The target was the CobW C-terminal domain of the uncharacterized Mycobacterium tuberculosis protein MT0115.

Target sequence: VAIVEFSARRPFHPQRLHAAVDLLLDGVVRTRGRLWLANRPDQVMWLESAGGGLRVASAGKWLAAMAASEVAYVDLERRLFADLMWVYPFGDRHTAMTVLVCGADPTDIVNALNAAL

Starting nanobody, numbered sequentially along the chain: QVQLQESGGGLVQPGGSLRLSCAASGFTVGSYYMSWVRQAPGEGREWVSSITPGDGNTYYADSVKGRFTIARDNVKNTLYLLMDSLKSDDTAVYYCARLDVLEETISWGQGTQVTVSS

The predicted pose of the binder on its target:
Amino acid sequence: VAIVEFSARRPFHPQRLHAAVDLLLDGVVRTRGRLWLANRPDQVMWLESAGGGLRVASAGKWLAAMAASEVAYVDLERRLFADLMWVYPFGDRHTAMTVLVCGADPTDIVNALNAAL
Amino acid sequence: QVQLQESGGGLVQPGGSLRLSCAASGFTVGSYYMSWVRQAPGEGREWVSSITPGDGNTYYADSVKGRFTIARDNVKNTLYLLMDSLKSDDTAVYYCARLDVLEETISWGQGTQVTVSS
């Protein structure tokens, strides 16, 4: 059993990500994390293993996609966190995910995820 | 448990230099987004600099660009901020911060005071 922590400051191409996930279904026990998808640039997408498959759902907006009136309601710790990782021009947008691997090569998983960027 | 301990602050004249250190335990500095943040009296916190996990790409606030350098030593598990050409505006408590990007949490050190005064 190995843990892969993957992060990126570039968006995933959704078709390539789908293909990468299909390749990774064998030998992966659990996946969870936040995704930045090129076709949903305003949305924080949450990826999580559920019921023997993978589920992706919206978990809100990136702060970079919020209007000023929306940002005012975000708690201070989340706003500070976003500021600390803010990178022009996409702001707080990022991918951060954990993959729990059993049977697959961790390097192959990282390569497949990088290929989807 | 995650711990961060800053040191190296002090009183310095304008134009002077300091090196801040942040000794880390409970995690590997090279595996996390690490930042320096400062807070002047009566002010909010101001981001100063960050270094990315893995690649070690560095980023700086405009107010310090060209004067400050963030660095890490993975063997000593320590984050540094090398400060040159210090100005009175740099007077602040400097905090080391670890960002856990997946959990969206920040771990802070206790801070070290930097005072730039003629």

All structures and binding outcomes described here were predicted by computer, and none was measured.

The first candidate, T105L in CDR3, left predicted affinity essentially unchanged. Binder Thr105 had only grazed target Glu77 and Phe81, and leucine merely brushed Phe81, suggesting that the added hydrophobic bulk found little to cover. The starting design remained the parent.

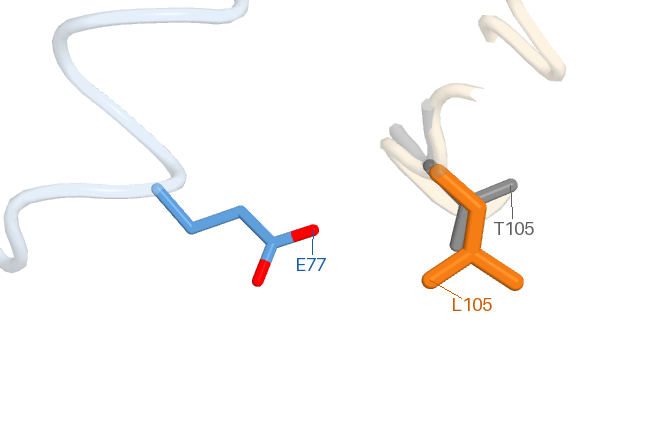
T105L near target Glu77, with the old side chain gray, the new one orange and the target blue. In every panel, a dashed line is a polar contact in that particular model; some don't hold up in repeat predictions, and the text doesn't count them.

Combining V101P and E104P in CDR3 also made no clear predicted difference, and neither was kept. Pro101 retained valine's backbone hydrogen bond to target Arg34 and added one to His94, but lost contact with Phe81. Pro104 lay against Arg34 and Phe81 without glutamate's salt bridge to Arg34. These changes may have offset one another.

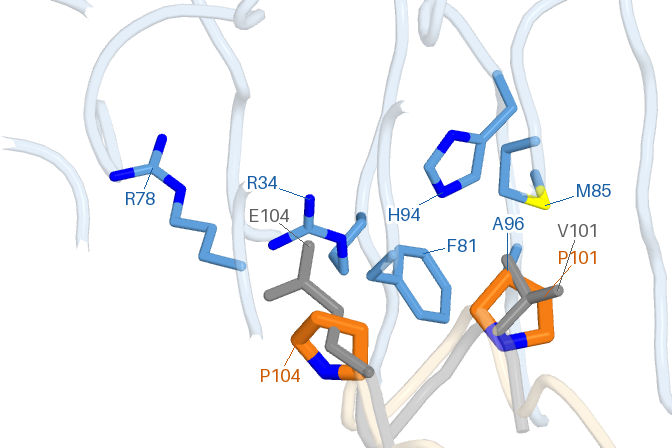
V101P and E104P with target Arg34, Phe81 and His94.

Y33W in CDR1 was expected to enhance affinity and gave a new parent. Tyrosine had hydrogen-bonded to target Arg9 and rested on Met85. Tryptophan kept the Met85 contact, reached Val87 and bonded instead to the Leu84 backbone. Its larger ring probably suited this nonpolar patch while still supplying a hydrogen-bond donor.

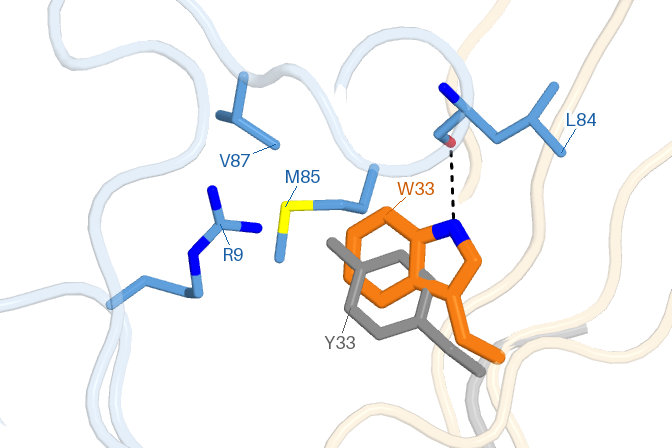
Y33W with target Arg9, Leu84, Met85 and Val87.

The reversion W33Y, paired with L102I in CDR3, was predicted to be neutral and was not adopted. Tyr33 returned to target Arg9, giving up Leu84, Met85 and Val87. Ile102 lost leucine's backbone hydrogen bond to target Arg34 but packed against Glu5, Ala96 and Met97, which may have compensated for the missing tryptophan.

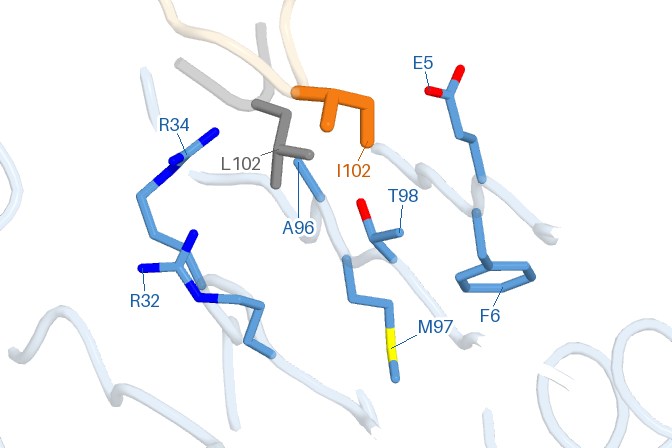
L102I with target Glu5, Arg34, Ala96 and Met97.

A candidate carrying W33M, Y59L and E104Y roughly matched the parent in predicted affinity and did not replace it. Met33 made only glancing contact with target Leu84 and Met85, and Leu59 in CDR2 lost tyrosine's packing against Val87. Tyr104 traded the salt bridge with target Arg34 for packing and a hydrogen bond with Arg78, possibly balancing the thinner contacts elsewhere.

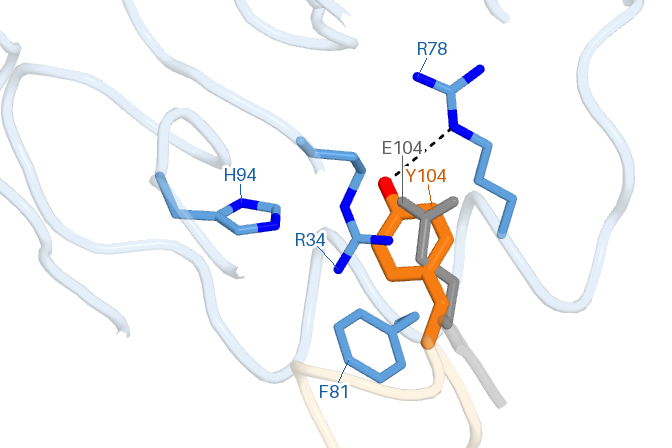
E104Y with target Arg34, Arg78 and Phe81.

D100Y and V101L in CDR3 together produced a large predicted gain, and both were carried forward. Whereas Asp100 had scarcely reached target Phe81, Tyr100 packed against Glu5 and hydrogen-bonded to it. Leu101 preserved the backbone bond to target Arg34 and the contacts with Phe81 and His94, while exchanging Ala96 for Met85. Either the new polar contact or the longer hydrophobic side chain could have contributed, and the pair did not separate them.

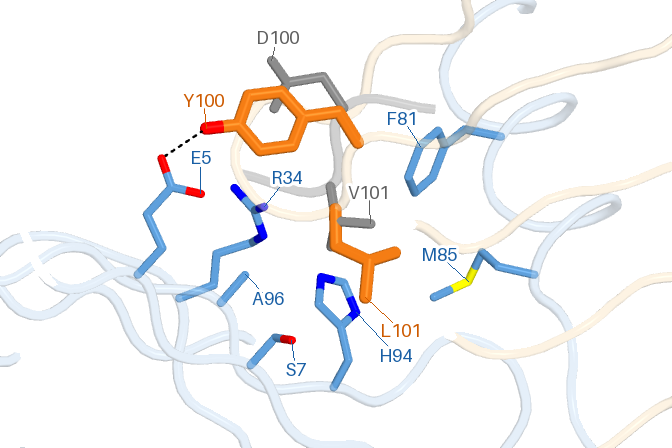
D100Y and V101L with target Glu5, Arg34, Phe81, Met85 and His94.

S35Y in CDR1 was expected to reduce affinity sharply and was discarded. Binder Ser35 had lain just within reach of target Leu84. The altered complex could not be modelled reliably, so no contacts explained the loss, although there may have been too little room for an aromatic ring.

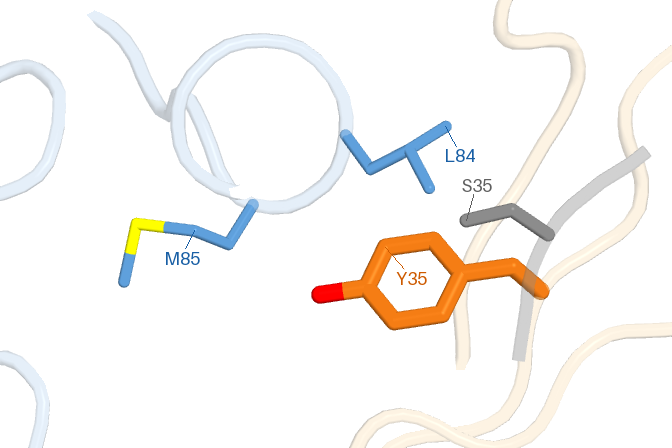
S35Y with target Leu84 and Met85.

With W33Y and L101S, predicted affinity held steady, and the parent was retained. Tyr33 lost the bond to the target's Leu84 backbone and the contact with Val87, but bonded to Arg9 and touched His94. Ser101 gave up leucine's packing against target Phe81 and Met85, while its hydroxyl formed a hydrogen bond with His94. Opposing effects could have been hidden in this result.

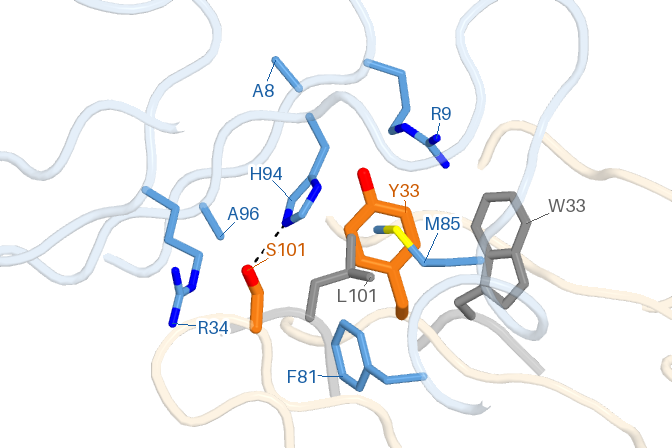
W33Y and L101S with target Arg9, Phe81, Met85 and His94.

E104W alone brought a predicted loss and was dropped. Tryptophan kept glutamate's packing against target Arg34 and Phe81 and extended it to Arg78 and His94. However, the salt bridge to Arg34 disappeared, as did the backbone bond from binder Leu102 to that residue. Broader packing apparently did not repay the cost of placing a bulky ring between two arginines without bonding to either.

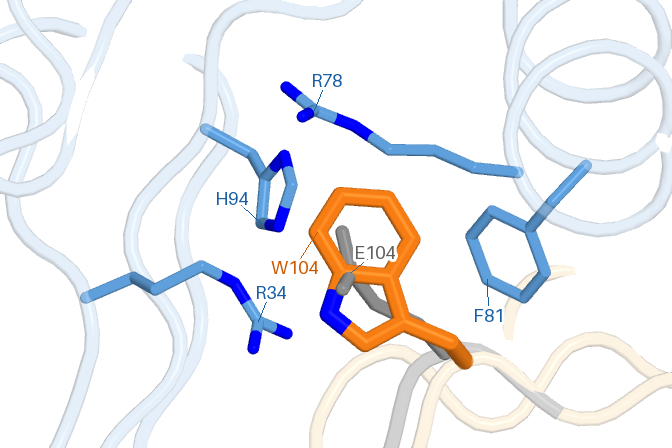
E104W with target Arg34, Arg78, Phe81 and His94.

The combination of Y59L, Y100D and E104Y yielded a predicted gain and became the parent. Leu59 retained only a trace of the contact with target Val87, and the restored Asp100 gave up the interactions with Glu5. Tyr104 covered the same target residues as tryptophan had, but replaced the salt bridge with hydrogen bonds to Arg34 and Arg78. A ring bearing a hydroxyl plausibly suited this mixed aromatic and basic site, though the gain belonged to the three substitutions together.

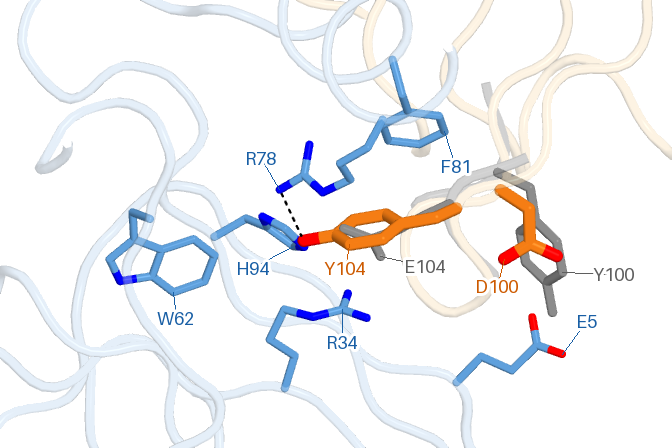
E104Y and Y100D with target Glu5, Arg34, Arg78 and Phe81.

L101S, now tested alone, was expected to enhance affinity slightly and was kept. Serine again surrendered packing against target Phe81 and Met85, maintained the backbone bond to Arg34 and added a hydrogen bond to His94. Binder Tyr104 meanwhile lost its His94 contact and its bond to Arg34. A small polar partner for the histidine seemed to be worth marginally more than the contacts it cost.

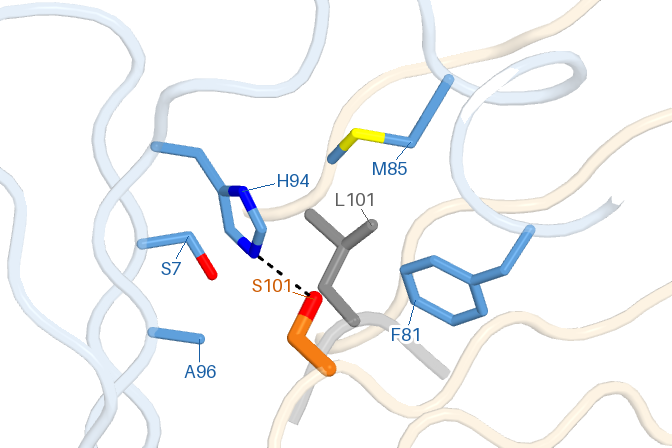
L101S with target Phe81, Met85 and His94.

Introducing W33R with Y104N caused a large predicted loss, leaving the parent in place. The pair removed the tryptophan that spanned target Arg9, Met85 and Val87 and the tyrosine that lay against Arg34, Arg78 and Phe81. No dependable binding arrangement emerged. Lost aromatic packing and a positive charge close to Arg9 were possible causes, but neither was isolated.

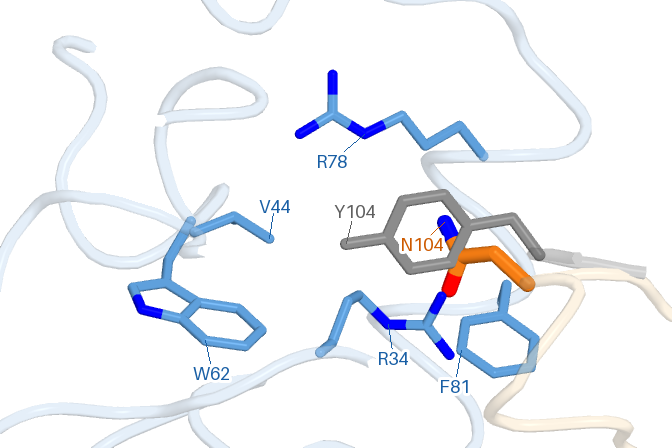
Y104N with target Arg34, Arg78 and Phe81.

Predicted affinity also fell steeply with S31K, S50L and L99W, one substitution in each CDR, and all were rejected. In the parent, Ser31 contacted target Glu5, Ser50 skimmed Leu84, and Leu99 nestled among Phe81, Leu84 and Met85. The candidate's placement was too uncertain to show new contacts. All three side chains were larger, so crowding was one plausible explanation.

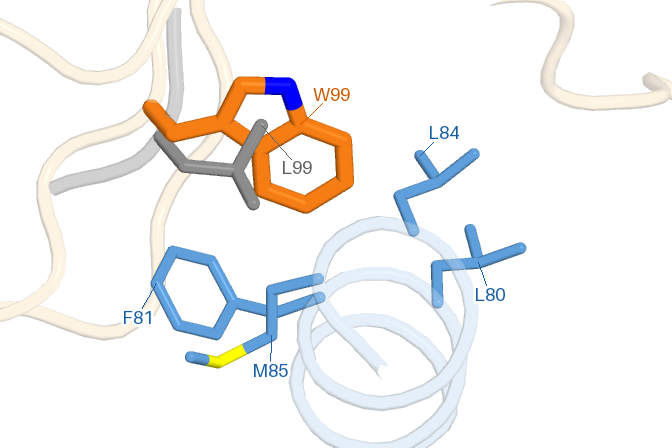
L99W with target Leu80, Phe81, Leu84 and Met85.

On its own, W33Y was expected to reduce affinity, so tryptophan stayed. Tyrosine still packed against target Arg9 and Met85, but lacked the Val87 contact and the hydrogen bond to the Leu84 backbone. This mirrored the earlier gain from Y33W and suggested that accompanying substitutions, or a different parent, had masked the cost in the neutral reversions.

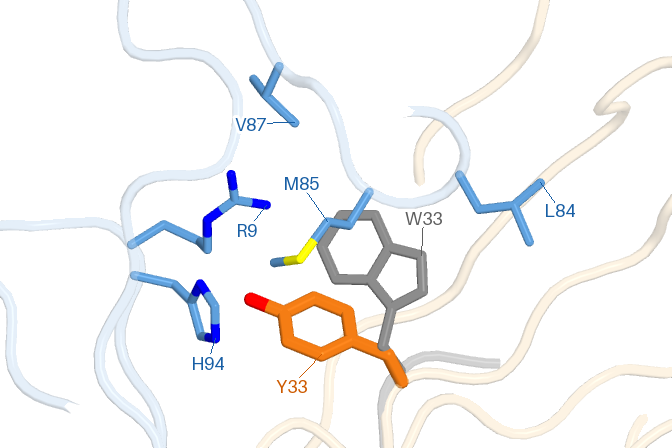
W33Y with target Arg9, Leu84, Met85 and Val87.

Pairing W33R with L99A led to a large predicted loss, and the candidate was set aside. Its complex could not be modelled with confidence. Alanine was probably too short to reproduce leucine's packing against target Phe81, Leu84 and Met85, while arginine again replaced the ring covering Met85 and Val87. Their separate effects remained unknown.

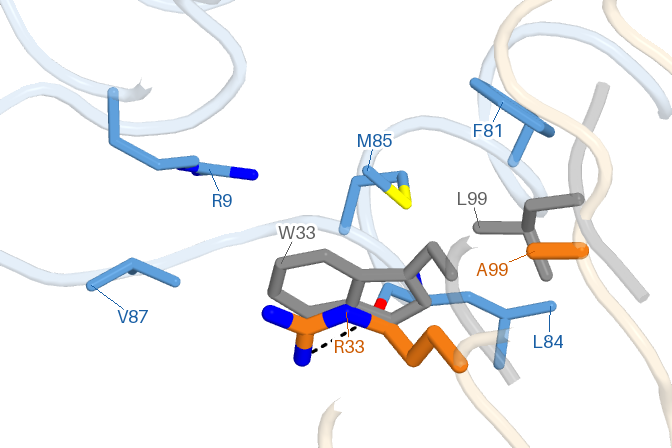
W33R and L99A with target Arg9, Phe81, Leu84, Met85 and Val87.

The best design overall was the parent obtained with the single L101S substitution. It differed from the start by Y33W, Y59L, V101S and E104Y, had a confidently modelled interface and showed a large predicted gain in affinity.

Final sequence: QVQLQESGGGLVQPGGSLRLSCAASGFTVGSYWMSWVRQAPGEGREWVSSITPGDGNTLYADSVKGRFTIARDNVKNTLYLLMDSLKSDDTAVYYCARLDSLEYTISWGQGTQVTVSS

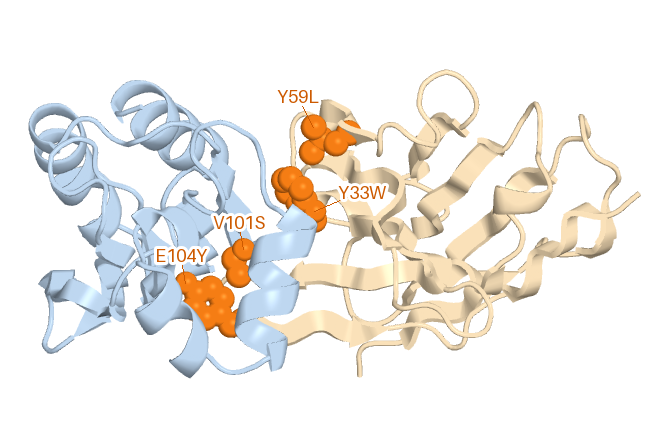
The final complex, with the target pale blue, the binder pale orange and side chains that differ from the start as orange spheres.

Overall, the predictions favored hydrophobic cover for the target's helical Leu80, Phe81, Leu84 and Met85, supplied by binder Leu99 and Ile106 and framework Trp47 and Trp108. The best-supported preference was for tryptophan at binder position 33, where it combined packing with a hydrogen bond to the target backbone.

Along the target's strands, the preferred CDR3 made backbone bonds from positions 101 and 102 to Arg34 and a salt bridge from Glu103 to Arg32. Serine at 101 had a slight edge over leucine, and tyrosine at 104 appeared to suit target Arg78 and Phe81, although it was introduced only in combinations. The predictions argued against tyrosine at binder position 35 and tryptophan at 104. They also disfavored combinations that put arginine at 33 while shrinking 99 or 104, or that enlarged 31, 50 and 99 together.